Student: The target is an N-acetyltransferase from Enterococcus faecalis.

Target sequence: MSKIDIKVYIPPYNKQNFYSLMGKYFAERVYRRKLPYLINTSSTIWFLLMNKERIIGFSSIQISNEFIDIGDVFVEDENDDTRKYLLEKVLFFIDKKCEKKCVRISLKKDQYLNNLKHYCFKQYRETKNYLFFRREINEQD

Starting minibinder: QSPEEYIGERIDAAREDGVKLPKKKLSELEKRLKEFYEEAKKKGDKKRMKRVKRVLKKLRKFRKSQ

Here is the predicted structure of the unmutated complex.
């Protein structure tokens, strides 16, 4: 594979450096329409999927008292294997670096990753366009 | 699916799941919905204007309830 790496941005981080890579996803019309729920906050942890110096995807987590919520799992080429790889890296970070909490993720039905059961996620809600999964605190052990 | 419908569905899910959203996220989502409304108004798209207004009302209600 080409040189693929994950850059992790844990607040506080250098915003100039972060937005030099992520700015287009927040500002450009095509991405604001594709990812209209994508908003940065002071507590969001970001995972940038890098091919050398070029960003090719990203995800995020939001940690609250009871939950870890995984944000969009976005890849530019919409490749399912790349999306799975990115999600696996996010889950590895959660499992190794975060306090144990219930983990939640929602995915568009056409982006469903059929291997979520291997990571102990169970579906708990379905809407017209989304599947919602959660993993309970002790499922990773 | 339109961008405003995407936002509306995510707000519904957050409400039903008991998810609290940061104030900055709620403010930026409202700003984004207002932009969609102005886009619809410029095009004379009354159906979209009504759809965006419904999602704005939903967001504002969610904001008050958390």
């Amino acid at each position: 594979m080409s040189k693929i790496d994950i850059k992790v941005y844990i607040p506080p981080y250098n915003k100039q450096n972060f937005y030099s890579l992520m700015g287009k996803y927040f500002a450009e019309r095509v991405y604001r329409r594709k990812l209209p729920y994508l908003i940065n906050t002071s507590s969001t942890i970001w995972f940038l999927l890098m091919n050398k110096e070029r960003i090719i995807g990203f995800s995020s987590i939001q940690i609250s008292n009871e939950f870890i919520d995984i944000g969009d799992v976005f890849v530019e080429d919409e490749n399912d294997d790349t999306r799975k790889y990115l999600l696996e890296k996010v889950l590895f970070f959660i499992d190794k670096k975060c306090e144990k909490k219930c983990v939640r993720i929602s995915l568009k039905k056409d982006q469903y990753l059929n291997n979520l059961k291997h990571y102990c996620f169970k579906q708990y809600r379905e809407t017209k366009n989304y599947l919602f999964f959660r993993r309970e605190i002790n499922e990773q052990d | 699916q339109s961008p405003e419908e995407y936002i509306g569905e995510r707000i519904d899910a957050a409400r039903e799941d008991g998810v609290k959203l940061p104030k900055k996220k709620l403010s930026e989502l409202e700003k984004r919905l207002k932009e969609f409304y102005e886009e619809a108004k410029k095009k004379g798209d009354k159906k979209r204007m009504k759809r965006v207004k419904r999602v704005l009302k939903k967001l504002r209600k969610f904001r008050k309830s958390q």

Tutor: All structures and binding changes here are computed predictions, not measurements.

Student: Binder D17 packs against and hydrogen-bonds to target Y124, and forms a salt bridge with R125. Would you expect D to N at position 17 to loosen the binder's hold?

Tutor: Yes, the predicted hold loosens greatly, so the start remains the running best. The mutant cannot be placed reliably, but losing the charge that pairs with R125 is a likely cause.

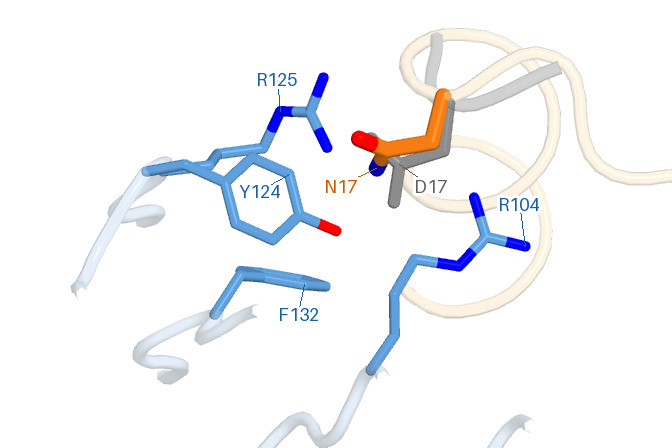
D to N at position 17, overlaid on the earlier pose, with the old side chain gray, the new orange, and target Y124 and R125 blue. Each close-up shows one of several predicted models, with close polar atoms joined by dashes; a bond that most other predictions lack is treated as absent in the text.

Student: Binder K24 only grazes target N40. Briefly: K to Q at position 24 and binding?

Tutor: Improves it, in the prediction, and this becomes the running best. Glutamine rests against target T41 and hydrogen-bonds to the backbone and side chain of S42. Its amide seems well suited to this polar loop.

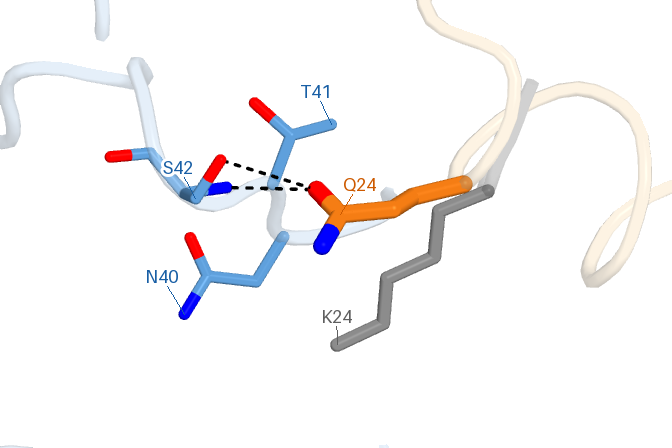
K to Q at position 24, beside target N40, T41 and S42.

Student: Binder P22, in a loop, touches target T41. Does P to H at position 22 make the association less stable?

Tutor: No, the modelled association becomes more stable, and the substitution is kept. Histidine still touches T41 and adds a hydrogen bond to target S42, probably securing that loop further.

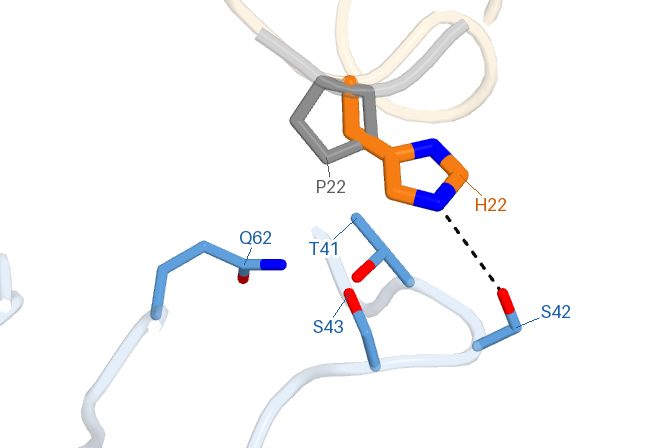
P to H at position 22, near target T41 and S42.

Student: Binder Y6 contacts target P36, Y37 and Y130, with hydrogen bonds to D72 and Y130. Would you expect Y to H at position 6 to loosen the hold?

Tutor: No, the predicted hold tightens, so H6 joins H22 and Q24 in the running best. It retains only target P36 and Y130, including the bond to Y130. The smaller ring may fit more comfortably, though the contacts alone don't explain the gain.

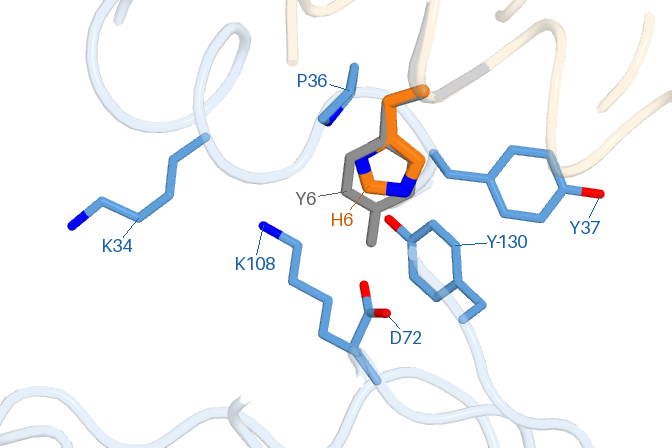
Y to H at position 6, among target P36, Y37, D72 and Y130.

Student: Binder K25, in helix 2, lies against target Y37 and I39 and hydrogen-bonds to Y37's backbone. Briefly: K to Y at position 25 and binding?

Tutor: Impairs predicted binding severely. Tyrosine keeps those contacts and adds target T41, so the cause is unclear; perhaps lysine's charge or slender, flexible shape matters.

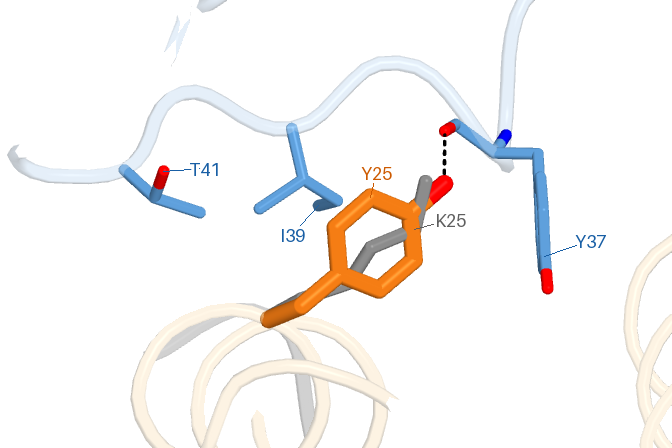
K to Y at position 25, with target Y37, I39 and T41.

Student: Binder E9 touches target Y130 and hydrogen-bonds to T127, N129 and the backbones of K128 and N129. Does E to K at position 9 make the association less stable?

Tutor: Yes, far less stable in the model. The binder sits differently, and lysine finds no lasting contact. It probably cannot replace a carboxylate that accepts hydrogen bonds from this loop.

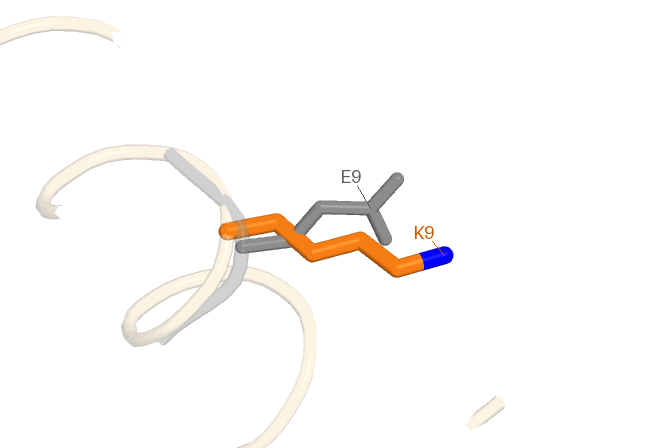
E to K at position 9, with the earlier binder overlaid on the new pose and no target residue near enough to draw.

Student: Back to binder K25, against target Y37 and I39. Would you expect K to M at position 25 to loosen the hold?

Tutor: Yes, it is predicted to loosen. Methionine preserves the packing but lacks the charge and the backbone hydrogen bond, suggesting that lysine's tip contributes.

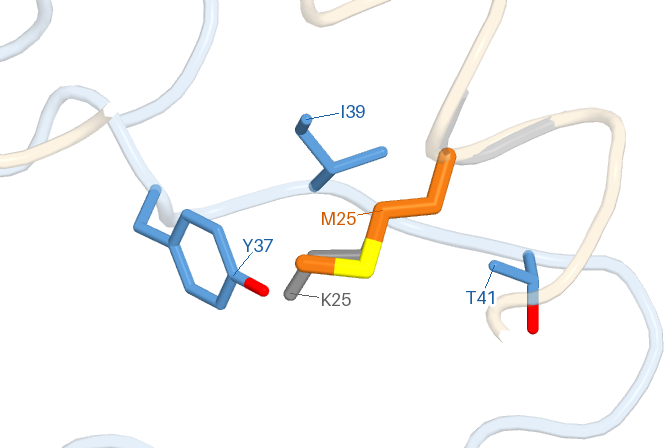
K to M at position 25, beside target Y37 and I39.

Student: Binder R32 touches the target's own R32, despite their like charges, and hydrogen-bonds to the target backbone at L35, P36 and L38. Briefly: R to W at position 32 and binding?

Tutor: Impairs it greatly, as modelled. Tryptophan still touches target R32, but those backbone bonds vanish and contacts elsewhere shift. The losses probably outweigh any relief from charge repulsion.

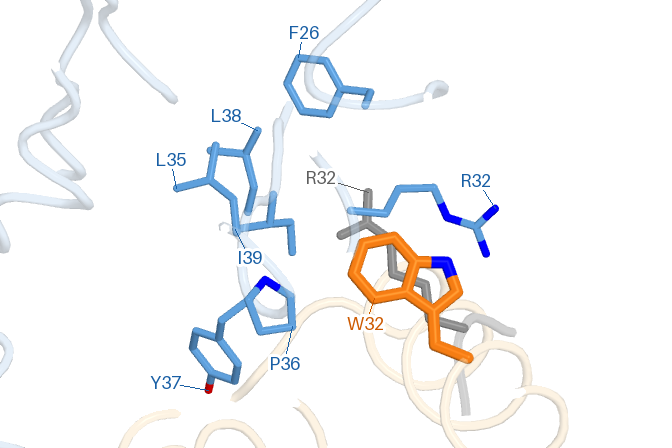
R to W at position 32, with target R32, L35, P36 and L38.

Student: Binder R10 packs against target Y37 and Y130 and hydrogen-bonds to S106. Does R to V at position 10 make the association less stable?

Tutor: Yes, predicted stability falls sharply. Valine keeps only Y37, apparently being too short for the others, and binder K25 loses its bond to the target backbone.

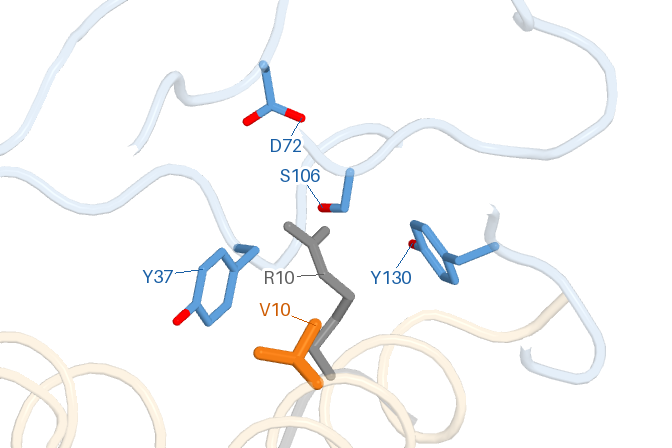
R to V at position 10, among target Y37, S106 and Y130.

Student: Binder P3, early in helix 1, rests on target R33 and P36. Would you expect P to Q at position 3 to loosen the hold?

Tutor: Yes, the computed hold loosens. Glutamine touches both residues, but binder H6 loses target P36, and binder E39 loses its salt bridge to target R33. Proline's rigidity may help position the helix.

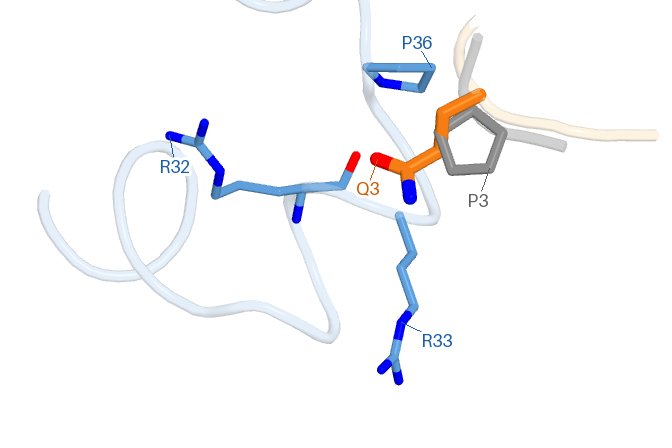
P to Q at position 3, near target R33 and P36.

Student: Binder E28 leans on target I39. Briefly: E to R at position 28 and binding?

Tutor: Essentially no predicted effect, so the running best keeps glutamate. Arginine maintains the packing and adds a hydrogen bond to target N40's backbone. Either charge seems acceptable here.

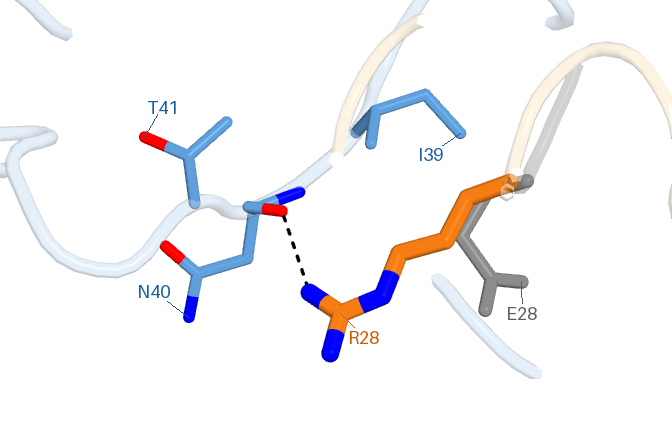
E to R at position 28, beside target I39 and N40.

Student: Binder K25 packs against target Y37 and I39 and bonds to the backbone there. Does K to R at position 25 make the association less stable?

Tutor: Yes, the modelled association weakens. Arginine preserves the charge and those contacts, but binder E9 loses part of its grip on target K128 and N129, and binder R10 loses target Y130. The broader tip may nudge the binder out of alignment.

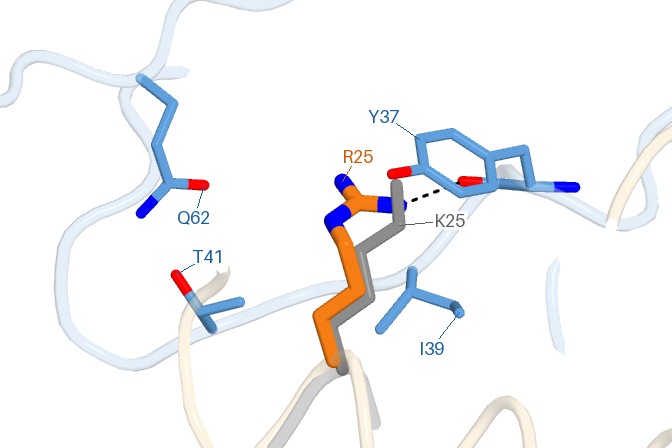
K to R at position 25, with target Y37, I39 and Q62.

Student: Given those same lysine contacts, would you expect K to S at position 25 to loosen the hold?

Tutor: Yes, the predicted hold is much looser. Serine touches only target I39, and is probably too short to reach Y37.

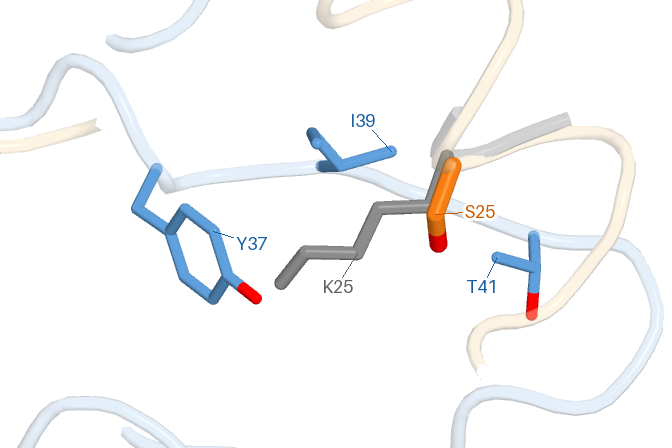
K to S at position 25, near target Y37 and I39.

Student: Binder H22 touches target T41 and hydrogen-bonds to S42. Briefly: H to Y at position 22 and binding?

Tutor: Impairs computed binding severely. With no dependable placement, the new contacts are unknown. Tyrosine may be too long to reproduce histidine's bond.

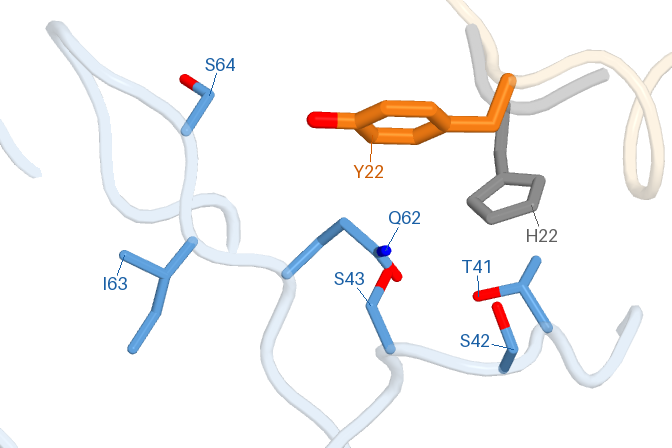
H to Y at position 22, overlaid on the earlier pose near target T41, S42 and Q62.

Student: Returning to binder E28 on target I39, does E to L at position 28 make the association less stable?

Tutor: Yes, far less stable in the prediction. The mutant's placement is uncertain, so contacts offer no explanation. Since arginine is tolerated, the position may prefer a long side chain with a polar end.

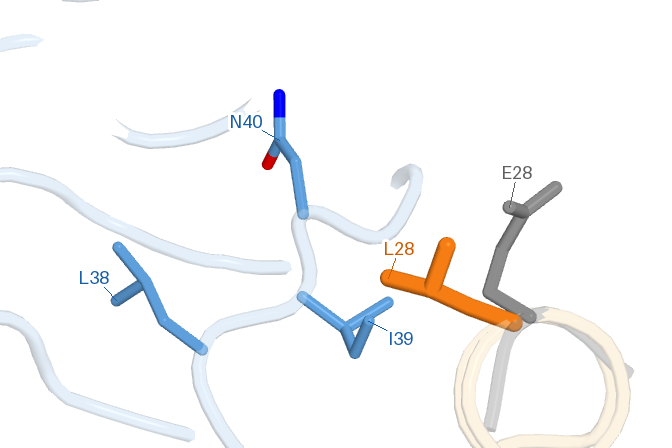
E to L at position 28, overlaid on the earlier pose beside target L38, I39 and N40.

Student: Binder I7 sits against target P36. Would you expect I to F at position 7 to loosen the hold?

Tutor: Yes, the modelled hold loosens greatly. Phenylalanine keeps P36 and adds target Y37, and new contacts appear elsewhere, but binder P3, H6 and E9 all give up interactions. The bulky ring may displace helix 1.

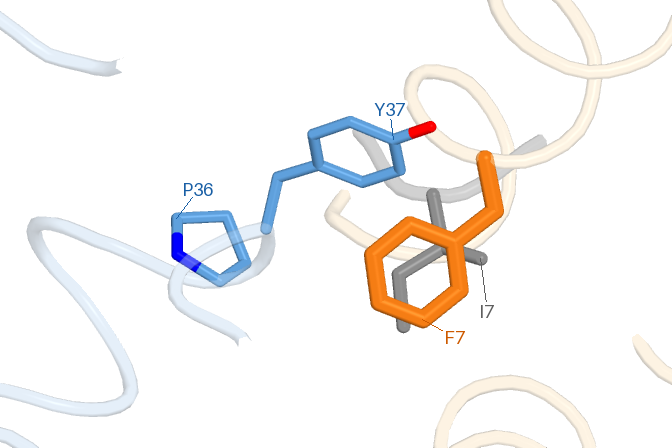
I to F at position 7, with target P36 and Y37.

Student: Which design is best overall?

Tutor: The one carrying K to Q at position 24, P to H at position 22 and Y to H at position 6. It is predicted to bind far better than the start, with a confidently modelled interface.

Final sequence: QSPEEHIGERIDAAREDGVKLHKQKLSELEKRLKEFYEEAKKKGDKKRMKRVKRVLKKLRKFRKSQ

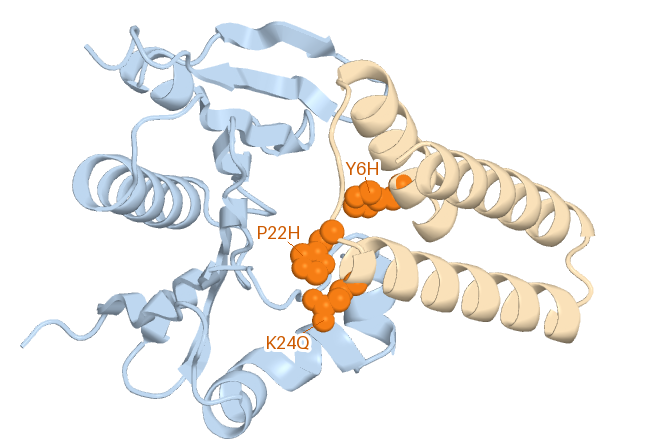
The final complex, with the target pale blue, the binder pale orange, and substituted side chains H6, H22 and Q24 as orange spheres.

Student: What does this target want from a binder?

Tutor: The predictions favor well-placed hydrogen bonds to its loops. In the binder's first helix, they favor acidic E9 for target T127 to N129, acidic D17 for target R125, and long R10 to reach target S106. Around target P36, they prefer the binder's rigid P3 and moderately sized H6 and I7.

Along the target loop from L35 to S42, they favor binder R32 and K25 as donors to the backbone, with polar H22 and Q24 meeting target T41 and S42. Binder position 28 accepts glutamate or arginine, but leucine fares badly.

They argue against removing the acids at 9 and 17, shortening R10, replacing K25 even with arginine, or putting large aromatics at 7, 22, 25 or 32. An added contact alone does not ensure better predicted binding, especially when it disturbs existing ones.